The target was a bacterial UPF0033 domain-containing protein: MTIPIHIHKLDTRGFLCPIPIIKLKKLVDGLDIEDGGKQIIKLYSDDPVSDVDVRAWCLDNGQELGGLEKKGKDFIFKIIVRI

The starting antibody Fv, with heavy (H:) and light (L:) chains each numbered sequentially, was: VH: QVQLVQSGAEVKKPGSSVKVSCKASGGSISRSVVSWVRQAPGQGLEWMGWILAMYGSANYAQKFQGRVIITADESSNTAYMELNSLKSEDTAVYYCAKGDDPSSRRKGISRGFDFGIWGQGTMVTVSS VL: DIVLTQTPLSLPVSLGDQASISCRSSQSLLLSDAYLLLHWYLQKPGQSPKLLIYKVSDRFSGVPDRFSGSGSGTDFTLKISRVEAEDLGVYFCSQGVRINQITFGAGTKLELK

Structure prediction before any mutation:
Amino acid sequence: MTIPIHIHKLDTRGFLCPIPIIKLKKLVDGLDIEDGGKQIIKLYSDDPVSDVDVRAWCLDNGQELGGLEKKGKDFIFKIIVRI
Amino acid sequence: QVQLVQSGAEVKKPGSSVKVSCKASGGSISRSVVSWVRQAPGQGLEWMGWILAMYGSANYAQKFQGRVIITADESSNTAYMELNSLKSEDTAVYYCAKGDDPSSRRKGISRGFDFGIWGQGTMVTVSS
Amino acid sequence: DIVLTQTPLSLPVSLGDQASISCRSSQSLLLSDAYLLLHWYLQKPGQSPKLLIYKVSDRFSGVPDRFSGSGSGTDFTLKISRVEAEDLGVYFCSQGVRINQITFGAGTKLELK
Repeated sequence: MTIPIHIHKLDTRGFLCPIPIIKLKKLVDGLDIEDGGKQIIKLYSDDPVSDVDVRAWCLDNGQELGGLEKKGKDFIFKIIVRI
Repeated sequence: QVQLVQSGAEVKKPGSSVKVSCKASGGSISRSVVSWVRQAPGQGLEWMGWILAMYGSANYAQKFQGRVIITADESSNTAYMELNSLKSEDTAVYYCAKGDDPSSRRKGISRGFDFGIWGQGTMVTVSS
Repeated sequence: DIVLTQTPLSLPVSLGDQASISCRSSQSLLLSDAYLLLHWYLQKPGQSPKLLIYKVSDRFSGVPDRFSGSGSGTDFTLKISRVEAEDLGVYFCSQGVRINQITFGAGTKLELK
């Protein structure tokens, strides 16, 4: 029996600080975690400060930054939500 | 031209609360980060927190977490800062300040923390 | 926390002098694309602070070109090429790299000898 994996795309490209972090927090706060499924957020940002902000947000909120991919100006963060 | 006009000076007793208002004119506060910064007499500037009313989101400096509440009323175009459990060391001038609209993609725009617009300040004196 | 250390804390000058104020950050403020989040303010006696320079070197609207900013990484400088009476007051640097931690330097008082 496999645990469901829920992948959420959150595209914040075109927005500057603090909006990407506000949107990330709202998504995480609204997650339905009752099915025990793994929650993964793929956060897209083209704000240069996001590397600092997303890393700090994950640490401050007990969330795991599972990966970061950079394509030109774009960041793609993989955030593994921890209960 | 956006202007920020704050409520008048207040004298408070230790243990009480103060709520300072910051009314904007010439532009909406709903799409802008509004910060609160204080300055004790003869001292430097100390950031307290911000609100982005459009998203209903506030963030506070660690020092003030649990004592400060920053809110906004979009209908009156007014932001508020409430500081609870006042102590004599809270005697200061309290400013509201803002930068550019953070939803803009305009080249050269800082993160809304390059405070180009400041209120006139509100003196809050805490004395027994 | 990112700490900003300003030197000197007091800078006595004569009108017409060149003045230079230093701000050093405890952590690099350099981001990709050379996006620097260090700003300078002037507070004249009895007034609110006024933004002078943002992003290290960009003059805010209405700021005379005798003001210039420079620096990178951890070391930043504000220069006034020829001090005028209206320039007297306290200068603050600030940074806003993280949304939950905006900090200011302690200030540099520019005053007449």

All structures and outcomes here came from computational prediction, and none was measured experimentally.

Trial 1, L:Ile99Tyr in CDR-L3, was predicted to be beneficial and became the baseline. Isoleucine had packed against target Cys17, Pro18 and Ile21. Tyrosine kept Ile21, reached the helical residues Asp53, Ala56 and Trp57, and formed a hydrogen bond to Asp60 and another, involving backbone, to Asp53. An aromatic ring with a polar tip probably suited this mix of hydrophobic and acidic side chains.

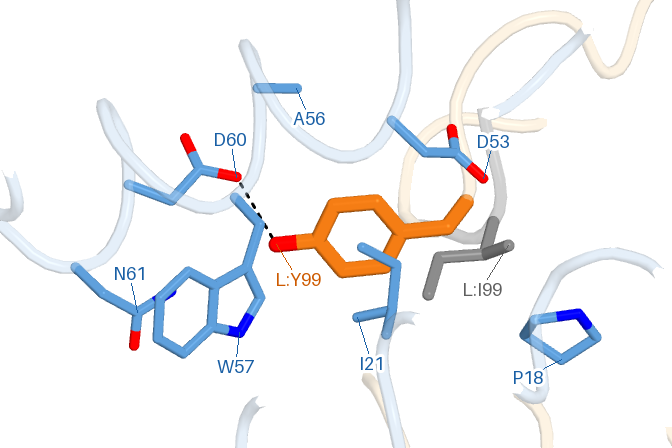
L:Ile99Tyr near target Ile21, Asp53, Trp57 and Asp60, with the old side chain gray, the new one orange and target residues blue. Each close-up shows one of several predicted models, with close polar atoms joined by dashes; the discussion ignores those that don't recur across predictions.

Trial 2 paired L:Arg98Asn with L:Tyr99Arg and was predicted to be strongly deleterious. In the baseline, L:Arg98 had rested on target Ala56 beside the tyrosine. The variant could not be placed confidently on the target. Losing the ring was a plausible cause, although the two mutations were not separated.

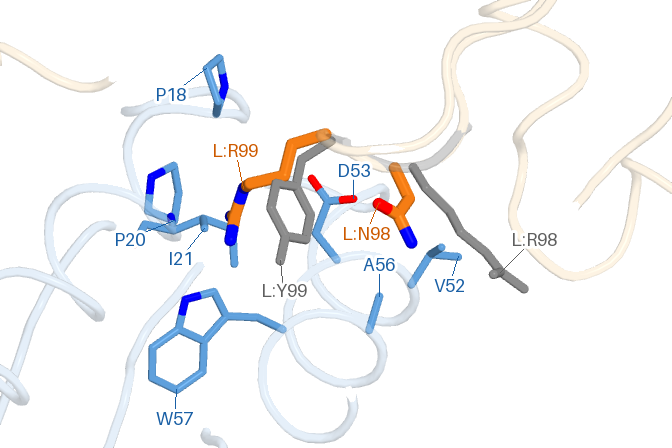
L:Arg98Asn and L:Tyr99Arg, laid onto the baseline pose, near target Ile21, Asp53, Ala56 and Trp57.

In trial 3, H:Ser103Tyr with L:Arg98Lys was predicted to be deleterious. H:103, in CDR-H3, moved from target Phe15 to Ile19, while the lysine gave up Ala56 and only grazed Val52 and Asp53. H:Leu52 also lost target Ile19, and H:Pro102 lost its backbone hydrogen bond to Leu16. Either mutation could have been responsible.

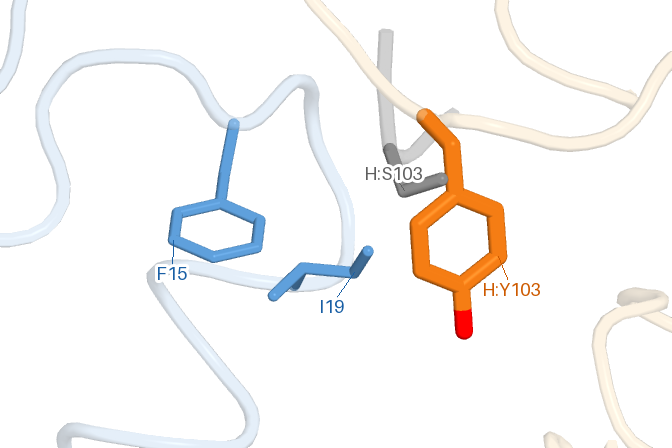
H:Ser103Tyr with target Phe15 and Ile19.

Trial 4 introduced H:Ser57Tyr in CDR-H2, which was predicted to be neutral and was not kept. Tyrosine retained the serine's contact with target Ile22 and added Lys25. The position evidently had room for a ring but gained little from it.

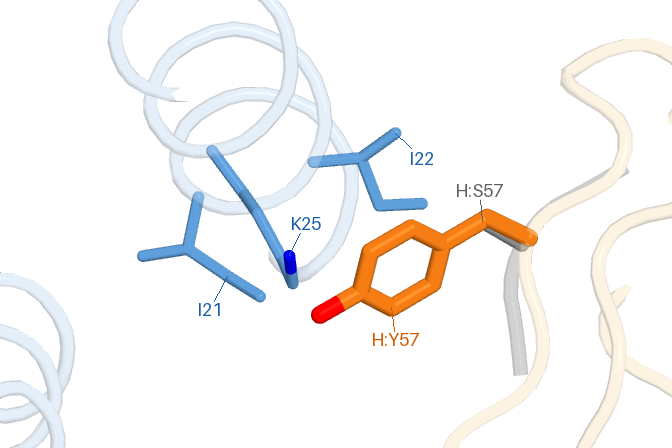
H:Ser57Tyr with target Ile21, Ile22 and Lys25.

For trial 5, H:Leu52Ile together with L:Tyr99Met was predicted to be strongly deleterious, and no reliable pose emerged. H:Leu52 had packed on target Ile19 and Ile22, where isoleucine's earlier branching may have fitted differently. Methionine offered neither the tyrosine's flat ring nor its hydroxyl.

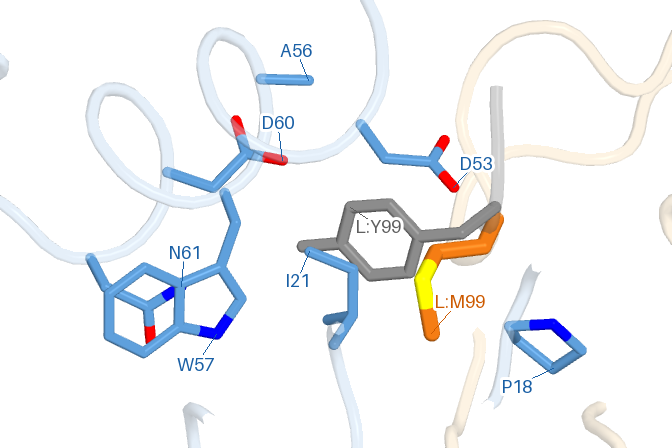
L:Tyr99Met near target Ile21, Asp53, Trp57 and Asp60.

Trial 6, L:Leu31Arg in CDR-L1, was predicted to be neutral, so the baseline stood. Leucine had touched target Val49 and Val52, and arginine kept only Val52. Its aliphatic stem may have partly replaced the leucine.

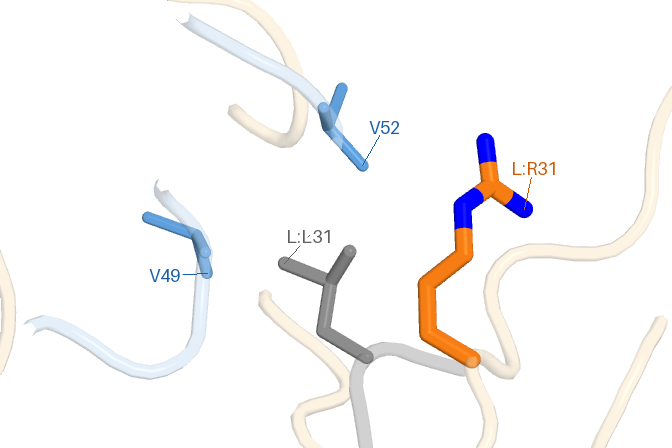
L:Leu31Arg with target Val49 and Val52.

Trial 7 combined H:Ser57Lys and H:Ser103Val, a pair predicted to be deleterious. The serines had contacted target Ile22 and Phe15, respectively. Lysine found no stable partner, and valine only brushed Ile19. The hydrogen bond from H:Pro102 to target Leu16 disappeared, as did L:Val97's packing on Val52, suggesting a disturbance beyond the mutated sites.

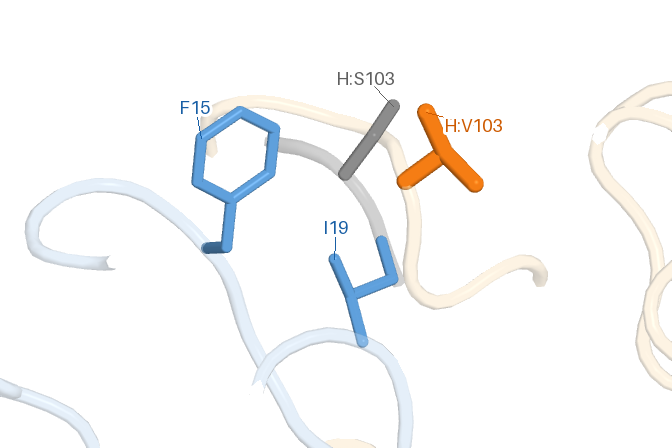
H:Ser103Val with target Phe15 and Ile19.

In trial 8, H:Ser57Arg plus L:Tyr99Arg was predicted to be strongly deleterious. The serine's contact with target Ile22 and the tyrosine's network gave way to an uncertain pose. Sharing L:Tyr99Arg with trial 2 made that mutation the likelier cause, despite the acidic target residues nearby.

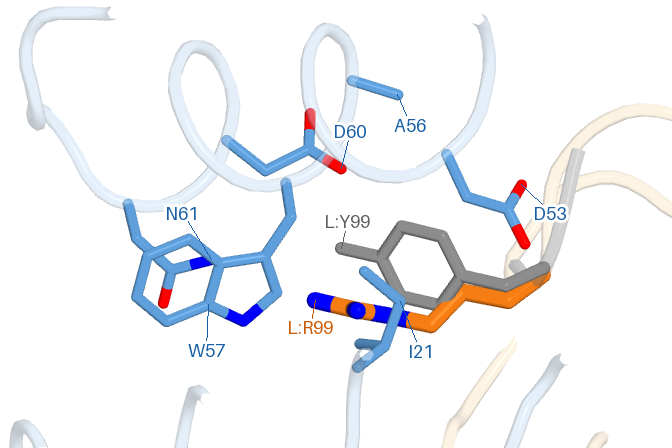
L:Tyr99Arg, laid onto the baseline pose, near target Asp53, Trp57 and Asp60.

Trial 9 made H:Trp50Phe and H:Tyr55Met in CDR-H2 and was predicted to be deleterious. Phenylalanine preserved the tryptophan's contacts with target Pro18 and Ile22. Methionine kept Ile22, exchanged Ile19 for Lys23 and made a backbone hydrogen bond to Lys26. Elsewhere, L:Tyr99 lost its hydrogen bond to target Asp60. Less aromatic surface may have seated the hydrophobic patch less well.

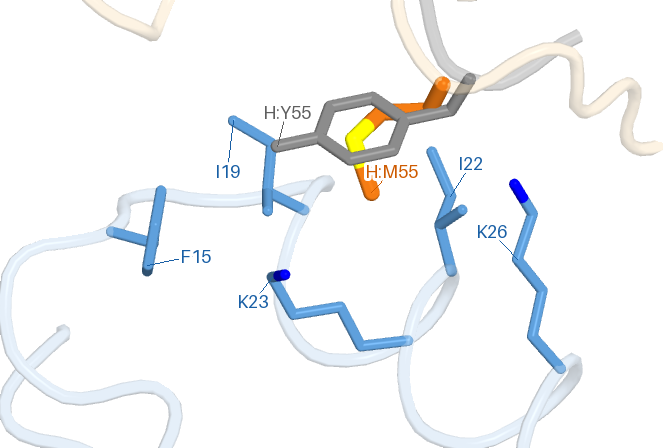
H:Tyr55Met near target Ile19, Ile22, Lys23 and Lys26.

Trial 10, H:Val33Ser with H:Tyr55Arg, was predicted to be strongly deleterious and yielded no trustworthy pose. The CDR-H1 valine had covered target Pro18, and the tyrosine had covered Ile19 and Ile22. Both replacements brought polar groups to a hydrophobic surface, and the arginine may also have been repelled by target Lys23 and Lys26.

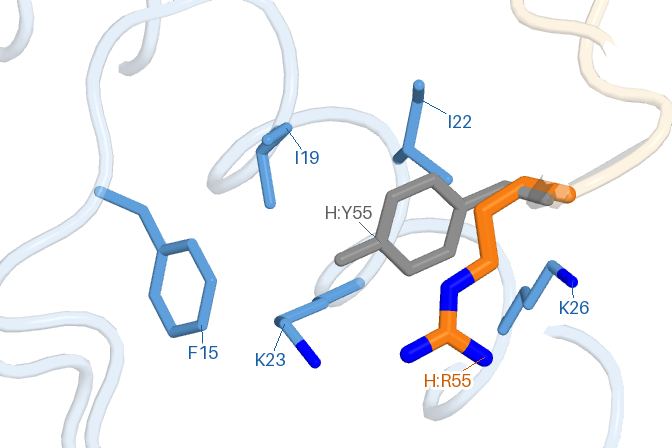
H:Tyr55Arg, laid onto the baseline pose, near target Ile19, Ile22, Lys23 and Lys26.

In trial 11, H:Pro102Tyr and H:Ser110Trp in CDR-H3 were together predicted to be neutral and were set aside. Tyrosine kept the proline's packing on target Leu16 and Ile19, but lost Pro18 and the backbone hydrogen bond to Leu16. Tryptophan covered all three residues, where serine had only skimmed Leu16. However, H:Val33 lost target Pro18 and H:Leu52 lost Ile19, so the new rings seemed mostly to replace existing packing.

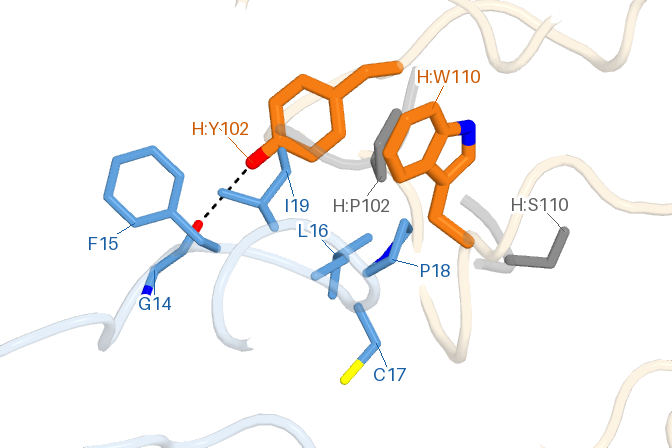
H:Pro102Tyr and H:Ser110Trp near target Leu16, Pro18 and Ile19.

Trial 12 joined H:Trp50Leu to L:Tyr35Arg and was predicted to be deleterious. Leucine scarcely reached target Pro18 and Ile22, which the larger tryptophan had covered. L:35, in CDR-L1, had no stable contact before or after. H:Pro102's hydrogen bond to target Leu16 and L:Val97's contact with Val52 were lost too. As in trial 9, shrinking H:50 was a plausible but unisolated cause.

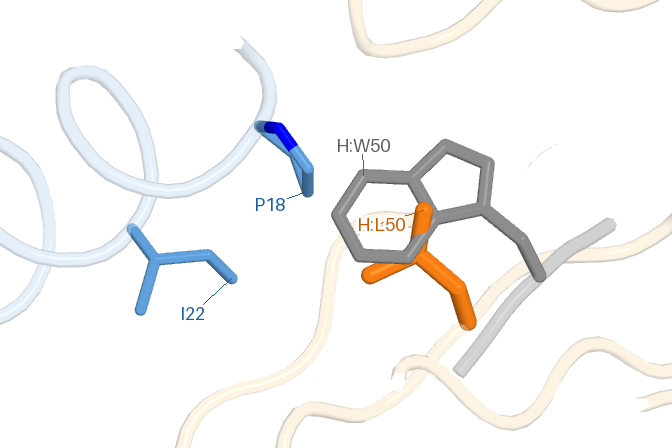
H:Trp50Leu with target Pro18 and Ile22.

Trial 13, H:Ser104Gly in CDR-H3, was predicted to be neutral and was not retained. A marginal contact with target Leu16 vanished, and H:Pro102 slipped off Ile19. The serine side chain apparently contributed little.

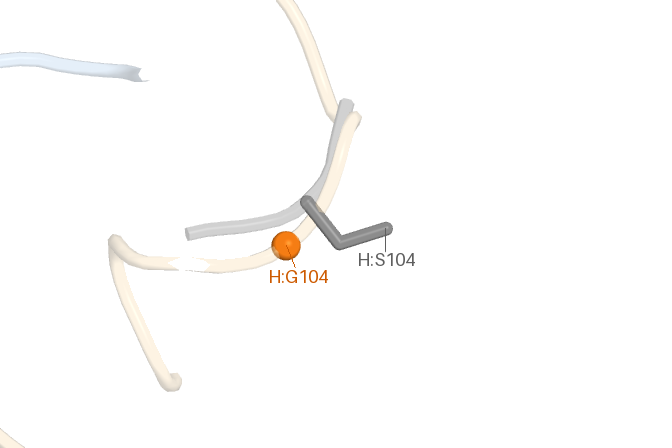
H:Ser104Gly, with no target residue close enough to be drawn.

Trial 14 combined H:Arg105Asp in CDR-H3 with L:Tyr35Thr, was predicted to be beneficial, and became the new baseline. The arginine's salt bridge to target Asp46 was lost, and neither new residue held a stable contact. L:Leu31 shifted from target Val52 to Pro48, which L:Asp33 also reached. CDR-L1 may have settled differently, but the contacts did not clearly explain the gain or assign it to either mutation.

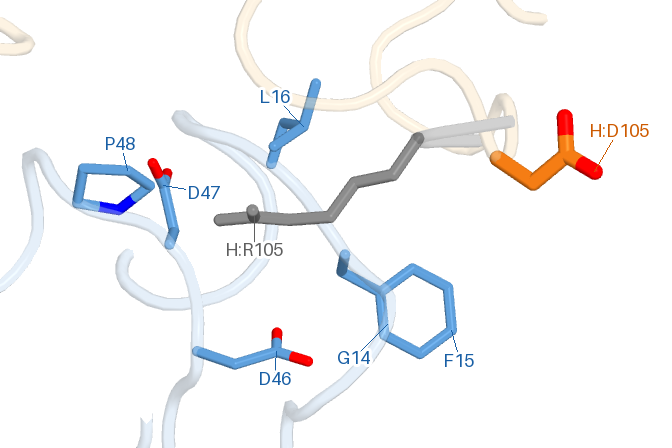
H:Arg105Asp near target Gly14, Asp46, Asp47 and Pro48.

In trial 15, H:Pro102Leu with L:Tyr99Arg was predicted to be strongly deleterious. Leucine lost all of the proline's contacts with target Leu16, Pro18 and Ile19, and H:Leu52 moved from Ile19 to Pro18. Arginine formed a salt bridge to target Asp53 and packed on Cys17 and Val49, but abandoned Ile21, Ala56, Trp57 and Asp60. The charge pair apparently could not offset the combined losses.

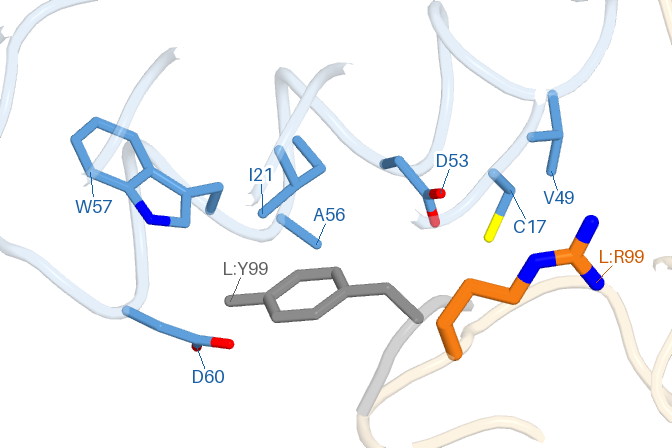
L:Tyr99Arg near target Cys17, Val49, Asp53, Trp57 and Asp60.

Trial 16, H:Ser103Leu with L:Tyr99Asn, was predicted to be strongly deleterious, leaving the pose unresolved. The serine had touched target Phe15. Asparagine could still form hydrogen bonds, but was probably too short to span target Ile21, Trp57 and Asp60 as tyrosine had.

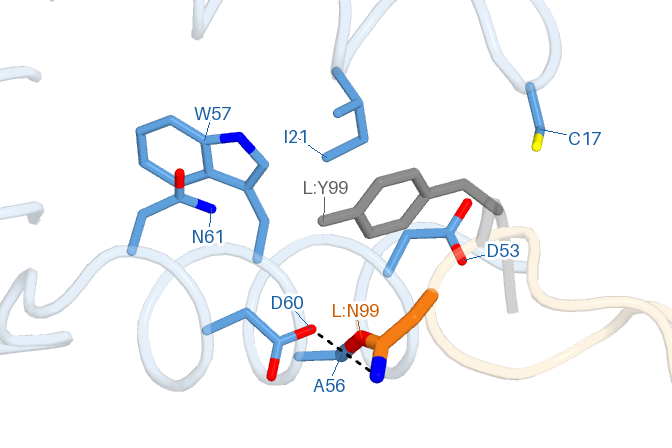
L:Tyr99Asn near target Ile21, Asp53, Trp57 and Asp60.

Trial 17 paired H:Ser103Tyr with H:Ser104Gly, which was predicted to be beneficial and was kept. The serines had packed on target Phe15 and grazed Gly14, respectively. Neither replacement made a stable contact, and H:Pro102 lost target Pro18, so contacts did not account for the gain. Glycine may have let the loop accommodate tyrosine. On the earlier baseline, the glycine alone had been neutral and the tyrosine had been part of a deleterious pair, suggesting that context mattered.

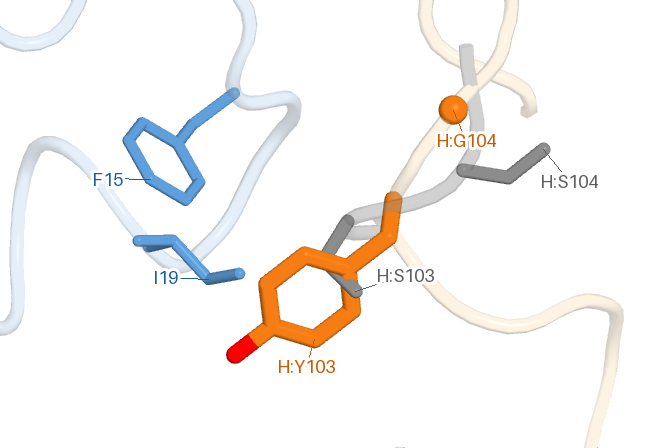
H:Ser103Tyr and H:Ser104Gly with target Phe15 and Ile19.

The best design carried L:Ile99Tyr, L:Tyr35Thr, H:Arg105Asp, H:Ser103Tyr and H:Ser104Gly. It was predicted to be a large improvement on the start, with a confidently modelled interface.

Its sequences were: VH: QVQLVQSGAEVKKPGSSVKVSCKASGGSISRSVVSWVRQAPGQGLEWMGWILAMYGSANYAQKFQGRVIITADESSNTAYMELNSLKSEDTAVYYCAKGDDPYGDRKGISRGFDFGIWGQGTMVTVSS VL: DIVLTQTPLSLPVSLGDQASISCRSSQSLLLSDATLLLHWYLQKPGQSPKLLIYKVSDRFSGVPDRFSGSGSGTDFTLKISRVEAEDLGVYFCSQGVRYNQITFGAGTKLELK

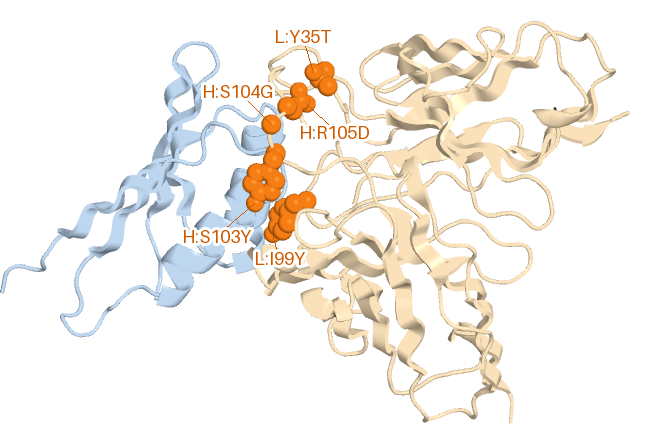
The final complex, with the target pale blue, the binder pale orange and side chains that differ from the start as orange spheres.

Overall, the predictions favored tyrosine at L:99, packed on target Ile21, Asp53 and Trp57 and hydrogen bonded to Asp60 alongside L:Asn100. This was the only gain traced to a single mutation. They also favored hydrophobic and aromatic cover of target Pro18, Ile19 and Ile22 by H:Val33, H:Trp50, H:Leu52 and H:Tyr55. Further packing came from H:Phe113 on target Cys17, H:Ser57 on Ile22, L:Leu31 and L:Asp33 around Pro48, L:Val97 on Val52 and L:Arg98 on Ala56.

The predictions argued against arginine, methionine or asparagine at L:99, and against smaller or more polar residues at H:33, H:50 and H:55, although each was tried only alongside another mutation. Extra bulk at H:57 or at H:102 and H:110 brought no gain, and the salt bridge to target Asp46 was dispensable. Changes at H:103 to H:105 and L:35 were favored only in particular pairs, with no clear need for direct target contact.